Side-chain replacements in a minibinder for a HIT domain-containing protein

The target was a HIT domain-containing protein with the sequence: MKTIFSKIINKEIKADIVYEDDDIIAFKDIYPAAPIHILFVPKKEIQNLAYATEDDLILLGKIQLAIAKVARDLGIDKEGYRVVSNIGDFGGQTVQQMHYHLLGGKKLGTKMD

The starting binder, which served as the first template, was: SEFARRQGEANKEMIRSLYRYDYVSYRSKPYKDSRFGPRLEQLKKEAEGLADRVIALQAQNTPEALGKAEAAIAELKRVVDEAQGVLEEAQSQ

The predicted pose of the binder on its target:
Amino acid sequence: MKTIFSKIINKEIKADIVYEDDDIIAFKDIYPAAPIHILFVPKKEIQNLAYATEDDLILLGKIQLAIAKVARDLGIDKEGYRVVSNIGDFGGQTVQQMHYHLLGGKKLGTKMD
Amino acid sequence: SEFARRQGEANKEMIRSLYRYDYVSYRSKPYKDSRFGPRLEQLKKEAEGLADRVIALQAQNTPEALGKAEAAIAELKRVVDEAQGVLEEAQSQ
């Protein structure tokens, strides 16, 4: 499956990359919902969390740690941030490739909808 | 520079259109065997060709290629708009 995230991973399209290693790429959302809005995408093609298996245990952990590292580097770790992954149509997933949102840089509301 | 600014804006517009394309393409899958299927498939192929063209033009990094890329992005937006319209019509049946 070739999505816009696949094109960014393959360097066909330029993005504002803030973190990258062999397994994960993270870049700024072009329509941020908060002053800090970064997408974390595993380079392994997985549709969403519902398609992850036990083989992905280490990768899923790496994603969470990369999010925490970037939040610390950006200085939002003490004030707090939100991590979201949308699964399926009802979950609001619009790109059919696994990704996590890091949102911060302002006080976020407690409403989850 | 003005050239760099235009390149950045063109890149953003391409990304916006590709987000929309990915969504429409995914949501169109259930209608592949409907009377709307052939038109949706044609528009998808056209959008994919335009995206490839924009990527190639952006890589040239010249004012002439940028102008052509901007035109191709506008056409990509129109194709995605049309595909969304066809999808909405299919959904209303």

All structures and binding outcomes described here were predicted by computation rather than measured.

The first mutant was Met14→Leu + Ile15→Tyr + Tyr19→Ala. Met14 had touched target Ile13, Ile15 target Ile4, Ile13 and Ile30, and Tyr19 target Ile4, Phe5, Ile30 and Val95. The resulting protein was predicted to be a looser binder than the template. Leu14 and Tyr15 kept their partners, but Ala19 only grazed Ile4, probably leaving hydrophobic surface uncovered.

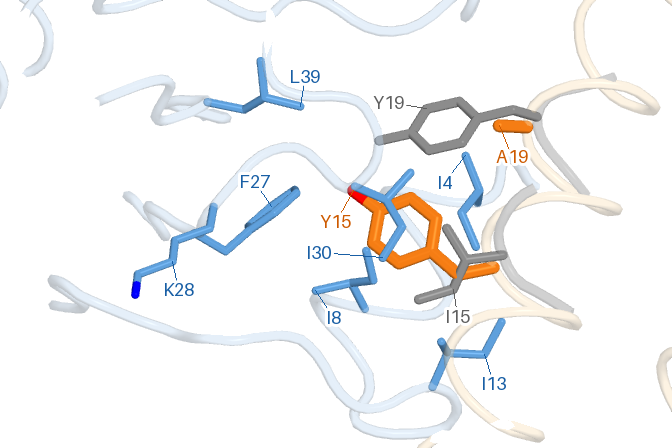
Ile15→Tyr and Tyr19→Ala near target Ile4, Ile13 and Ile30, with old side chains gray, new ones orange and target residues blue. Only one of the repeated predictions is pictured each time, with dashes for its possible hydrogen bonds; a bond that most other predictions lack is treated as absent in the text.

Leu18→Val + Tyr26→Phe altered residues resting against target Ile4 and Gln96, respectively. In the model, this mutant bound more loosely. Both contacts survived, leaving the loss unexplained, though valine is shorter than leucine and less suited to a helix.

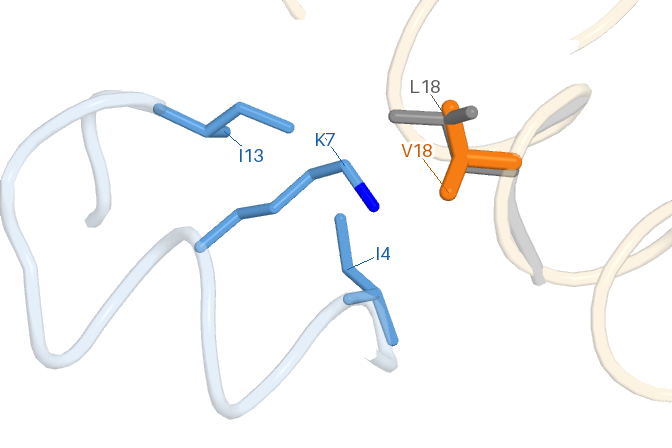
Leu18→Val beside target Ile4, Lys7 and Ile13.

Asp22→Leu + Tyr26→Gln + Arg27→Gln came next. Asp22 had touched target Thr3 and hydrogen-bonded to the backbone of Ile4, Tyr26 had met target Gln96, and Arg27 had formed a salt bridge with target Asp89. The combination was predicted to reduce affinity greatly. No reliable complex emerged, perhaps partly because leucine's side chain cannot accept a hydrogen bond.

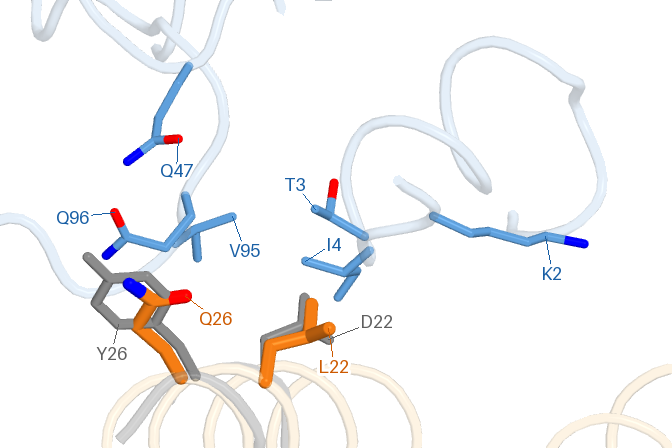
Asp22→Leu and Tyr26→Gln, overlaid on the template's pose, near target Thr3, Ile4 and Gln96.

Ile15→Lys + Tyr19→Phe changed neighbors that shared target Ile4 and Ile30. The result was a far looser predicted binder, which could not be placed with confidence. A charge among isoleucines was a likelier cause than a missing hydroxyl, but the two were not separated.

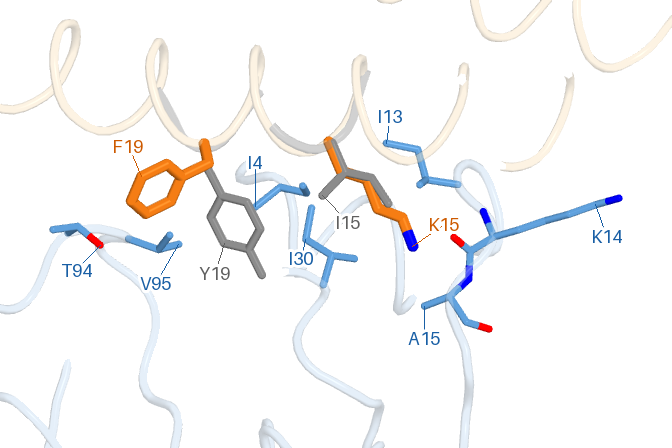
Ile15→Lys and Tyr19→Phe, overlaid on the template's pose, near target Ile4, Ile13 and Ile30.

Arg27→His + Ser92→Ala replaced the partner of target Asp89 and a third-helix residue with no lasting target contact. This mutant was computed to bind more tightly and became the template. His27 scarcely reached Asp89, so the salt bridge was evidently dispensable. Alanine may have stabilized its helix, but the contacts did not explain the gain.

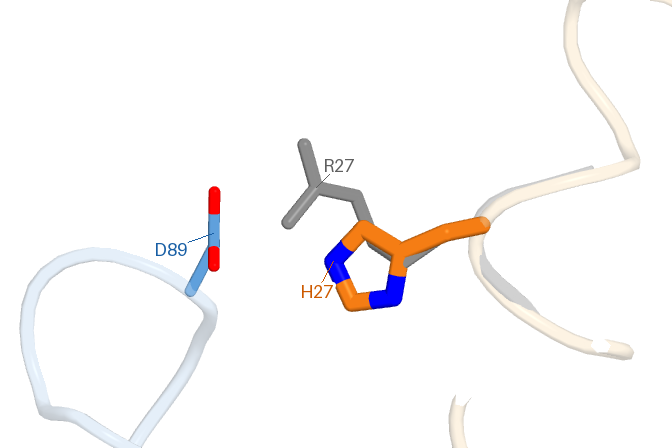
Arg27→His beside target Asp89.

In Tyr23→Phe + Ile55→Leu, the tyrosine had lain against target Thr94, and the second-helix isoleucine against target Lys7, Glu12 and Ile13. Predicted affinity fell sharply relative to the template. Phe23 still met Thr94, but Leu55 lost Ile13, and binder Lys12 lost its contact with target Ile30. Side-chain branching at 55 may have mattered, as may the tyrosine hydroxyl.

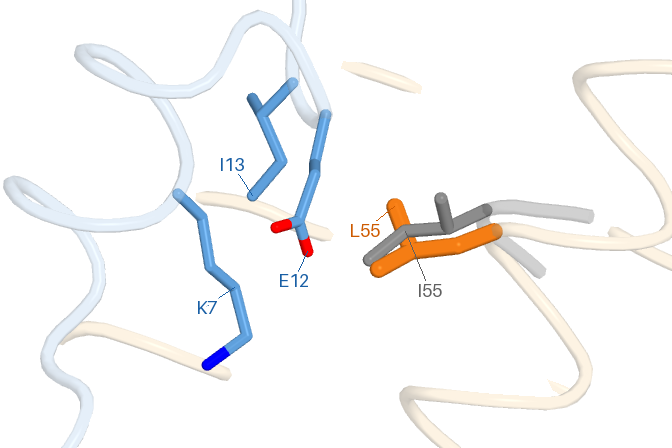
Ile55→Leu beside target Lys7, Glu12 and Ile13.

Ser25→Ala + Lys29→Leu involved residues with no steady hold on the target. The mutant was predicted to be about as tight a binder as the template, which was retained. Ala25 reached target Met1, apparently to little effect, and Leu29 found no partner.

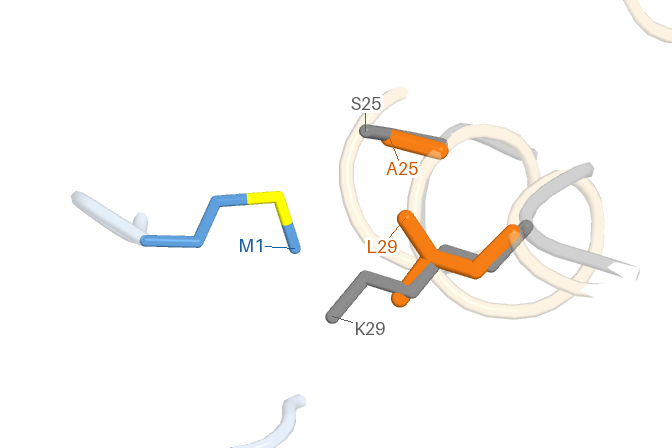
Ser25→Ala and Lys29→Leu, shown with target Met1.

Gly8→Asp + Met14→Val + Tyr19→Leu combined a position without steady contacts, a neighbor of target Ile13, and the ring covering target Ile4, Phe5, Ile30 and Val95. Modelled binding was tighter, and all three replacements were carried forward. Val14 kept Ile13, and Leu19 met Ile4 and target Tyr31. Binder Leu18 gained target Lys7 and Ile13, and binder Asn11 settled against target Lys14. Smaller side chains may have let the helix seat better, while Asp8, still without a partner, may have stiffened it by displacing glycine.

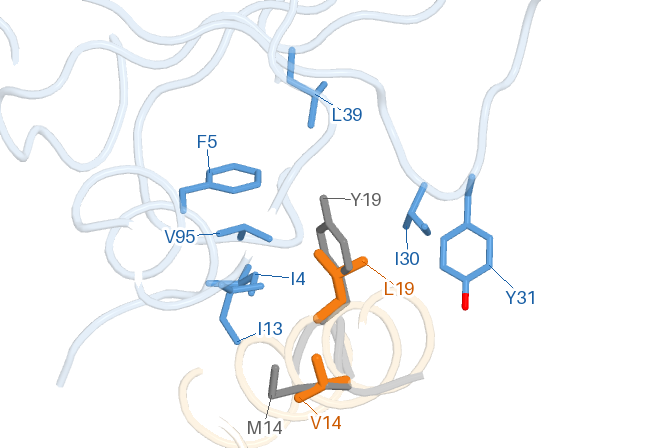
Tyr19→Leu and Met14→Val near target Ile4, Ile13 and Tyr31.

Asn11→Arg + Leu19→Ile + Ile55→Thr followed. Asn11 had hydrogen-bonded to the backbone of target Lys14, Leu19 had touched target Ile4 and Tyr31, and Ile55 target Lys7, Glu12 and Ile13. These replacements were predicted to weaken affinity greatly. Arg11 traded the hydrogen bond for a salt bridge with target Asp16, Ile19 lost Ile4, and Thr55 kept only Glu12. The new charge pair apparently could not offset those losses.

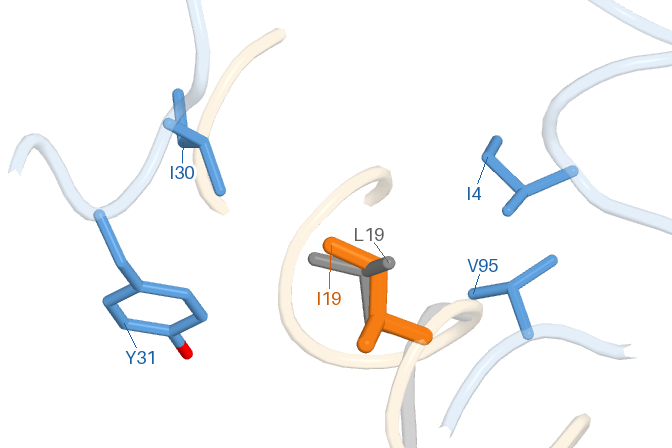
Leu19→Ile near target Ile4 and Tyr31.

Asp22→Ser + Tyr23→Arg + Tyr26→Trp replaced the hydrogen-bond partner of the target's Ile4 backbone and the rings against target Thr94 and Gln96. The outcome was a far looser binder in the model. Arg23 and Trp26 kept those neighbors, but Ser22 merely brushed Thr94, probably being too short to preserve the backbone bond.

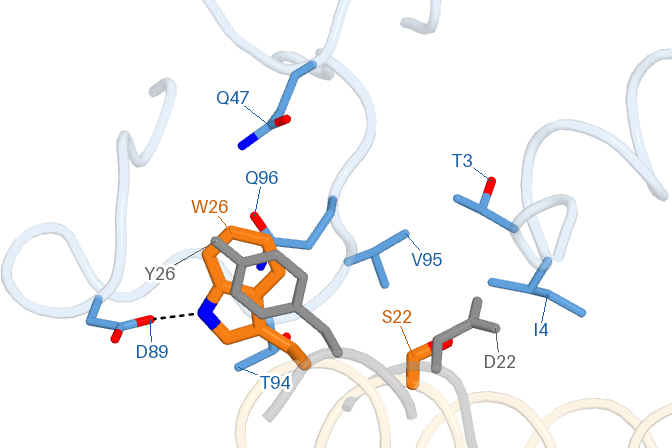
Asp22→Ser and Tyr26→Trp near target Ile4, Thr94 and Gln96.

In Arg16→Ile + Ile55→His, the arginine had rested on target Tyr31, and the isoleucine on target Lys7, Glu12 and Ile13. This mutant was expected to bind much more loosely, and no dependable pose was found. A polar ring may have fitted poorly at 55, although losing the arginine could also have been responsible.

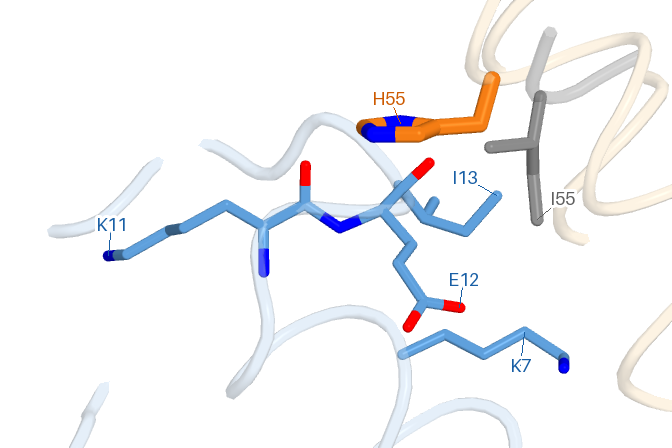
Ile55→His beside target Lys7, Glu12 and Ile13.

Val14→Ala + Tyr26→Val shortened the residues touching target Ile13 and Gln96. Compared with the template, it was predicted to lose much affinity. The complex could not be modelled convincingly, possibly because too little side chain remained to reach the target at either site.

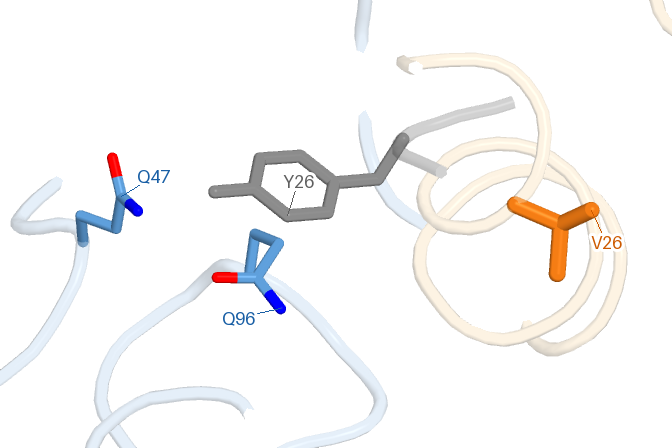
Tyr26→Val, overlaid on the template's pose, near target Gln47 and Gln96.

Lys12→Met + Asp22→His altered a neighbor of target Ile30 and the residue bonded to the target's Ile4 backbone. The resulting binder was computed to be far looser. Yet Met12 kept Ile30, and His22 kept the hydrogen bond while adding target Val95. The contacts did not explain the loss, but aspartate's charge may have mattered: Ile4 begins a helix, where exposed backbone NH groups favor an anion.

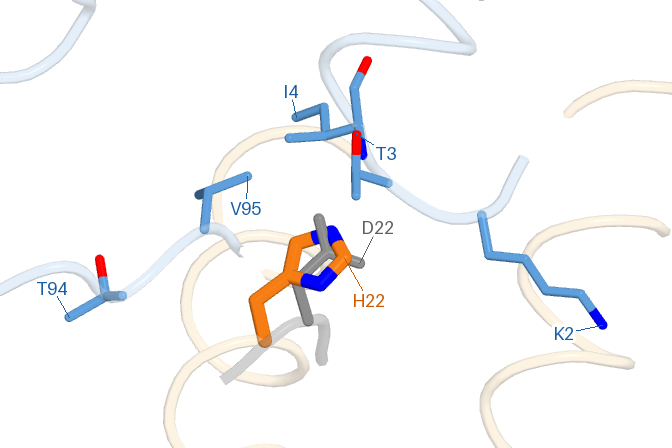
Asp22→His near target Thr3, Ile4 and Val95.

In Ser25→Leu + Glu48→Asp + Ile55→Met, Ser25 had lacked a steady partner, Glu48 had grazed target Met1, and Ile55 had met target Lys7, Glu12 and Ile13. Predicted binding was looser. Met55 preserved those contacts, while Leu25 and Asp48 had no lasting ones. Flexible methionine may have been costlier to hold in place than isoleucine.

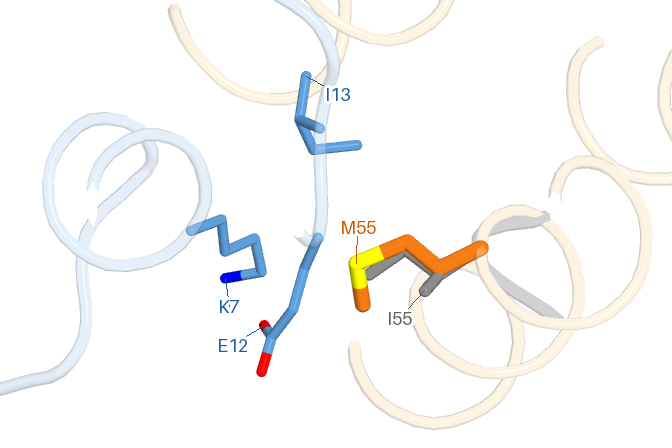
Ile55→Met beside target Lys7, Glu12 and Ile13.

Asn11→Asp + Ile55→Ala changed the amide bonded to the target's Lys14 backbone and the side chain next to target Lys7, Glu12 and Ile13. The pair was predicted to lower affinity greatly. Asp11 still touched Lys14 but lost the bond, probably because a carboxylate cannot donate one, and Ala55 had only a faint contact with Glu12.

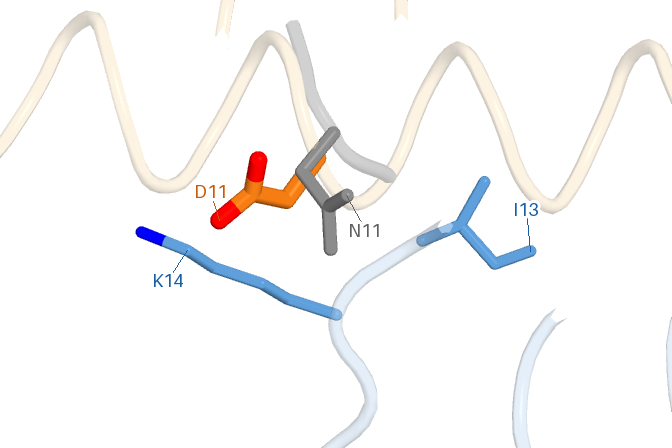
Asn11→Asp beside target Ile13 and Lys14.

Val14→Thr + Pro30→Lys replaced a neighbor of target Ile13 and a loop residue without steady target contact. The result was a tighter predicted binder, which became the template. Thr14 only skimmed Ile13, and Lys30 found no partner. Binder Ile15 regained target Ile4, while Leu18 lost Ile13. These shifts did not clearly explain the gain, and removing proline may have relaxed the loop.

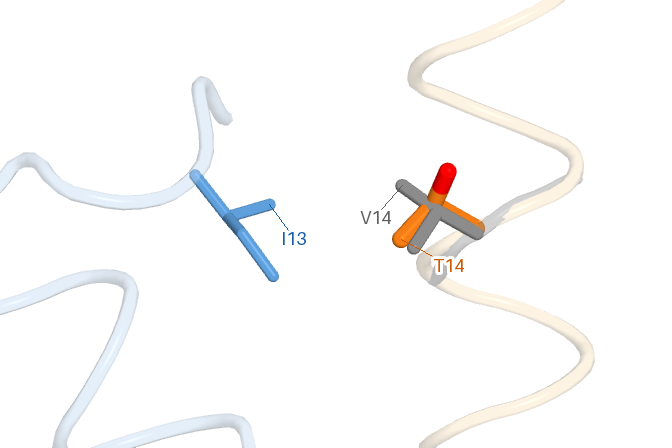
Val14→Thr beside target Ile13.

Arg16→Thr + Tyr26→Glu altered the residues lying against target Tyr31 and Gln96. In the model, the mutant bound far more loosely. Both contacts remained, Thr16 added a hydrogen bond to Tyr31, and binder Asp8 paired with target Lys14, although binder Lys12 lost target Ile30. The new polar links perhaps could not replace the broad surfaces of arginine and tyrosine.

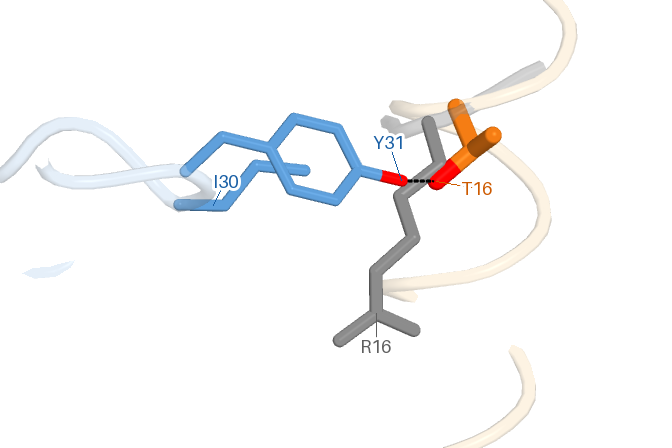
Arg16→Thr near target Ile30 and Tyr31.

In Asp22→Asn + Tyr26→Lys, the aspartate had engaged target Thr3 and the Ile4 backbone, and the tyrosine target Gln96. The replacements were predicted to cut affinity sharply. Asn22 bonded instead to the backbone of target Thr94, and Lys26 paired with target Asp89. Binder Leu18 and Tyr23 lost Ile4 and Thr94, respectively, suggesting that the helix had shifted.

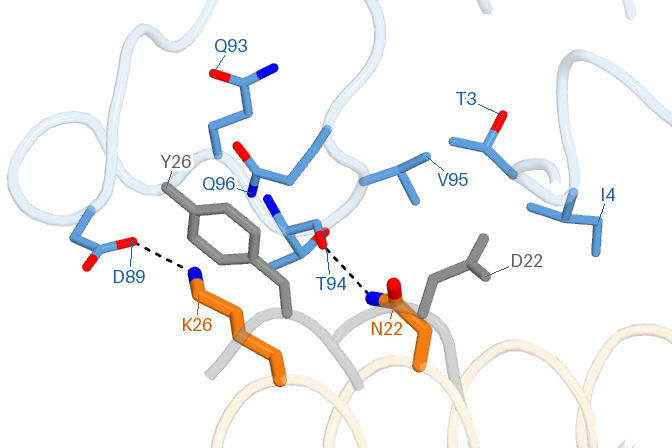
Asp22→Asn and Tyr26→Lys near target Ile4, Asp89 and Thr94.

Ile15→Met + Asp22→Asn changed the residue amid target Ile4, Ile13 and Ile30 and the one bonded to the Ile4 backbone. This mutant was a looser binder than the template by computation. Both new residues kept the old contacts, so the cause was uncertain, though the lost charge or methionine's flexibility could account for it.

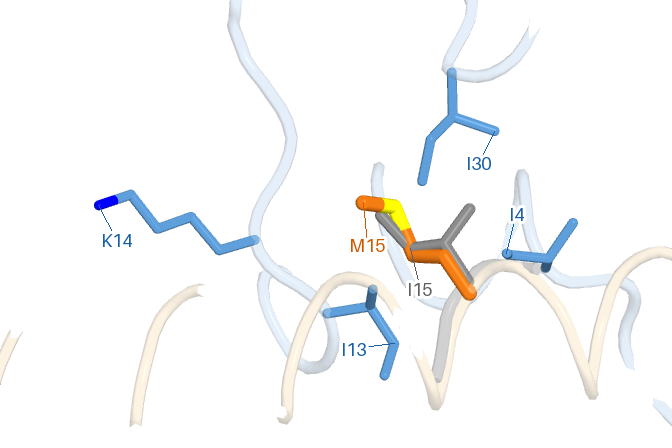
Ile15→Met among target Ile4, Ile13 and Ile30.

The best design overall carried Gly8→Asp + Met14→Thr + Tyr19→Leu + Arg27→His + Pro30→Lys + Ser92→Ala. It had a confidently modelled interface and was predicted to bind far more tightly than the starting binder. Its sequence was: SEFARRQDEANKETIRSLLRYDYVSYHSKKYKDSRFGPRLEQLKKEAEGLADRVIALQAQNTPEALGKAEAAIAELKRVVDEAQGVLEEAQAQ

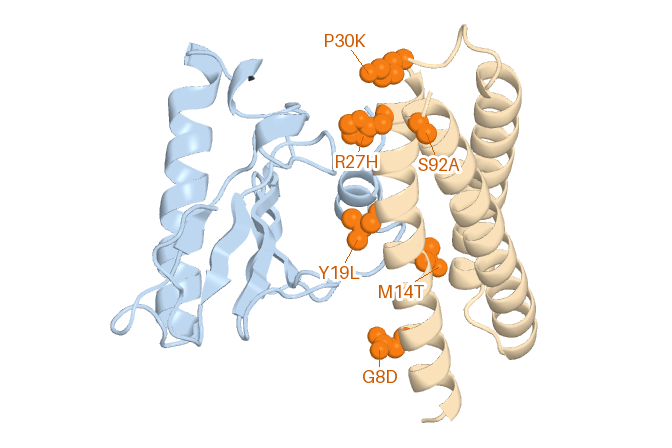
The final complex, with the target pale blue, the binder pale orange and side chains that differ from the start as orange spheres.

The predictions favored aliphatic side chains over the target's hydrophobic patch of Ile4, Ile13 and Ile30: binder Ile15, Leu18 and Leu19 on the first helix, and Ile55 on the second. Beside them, they favored backbone hydrogen bonds from binder Asp22 to target Ile4 and from binder Asn11 to target Lys14. Large side chains completed the interface, with binder Lys12, Arg16, Tyr23 and Tyr26 against target Ile30, Tyr31, Thr94 and Gln96, respectively. Position 14 accommodated a small branched residue, and position 27 needed no salt bridge.

Since replacements always came in groups, these preferences remain inferences. The predictions argued against putting charge into the hydrophobic patch, shrinking or reshaping Ile55, neutralizing Asp22, replacing Tyr26, and trading established contacts for new salt bridges.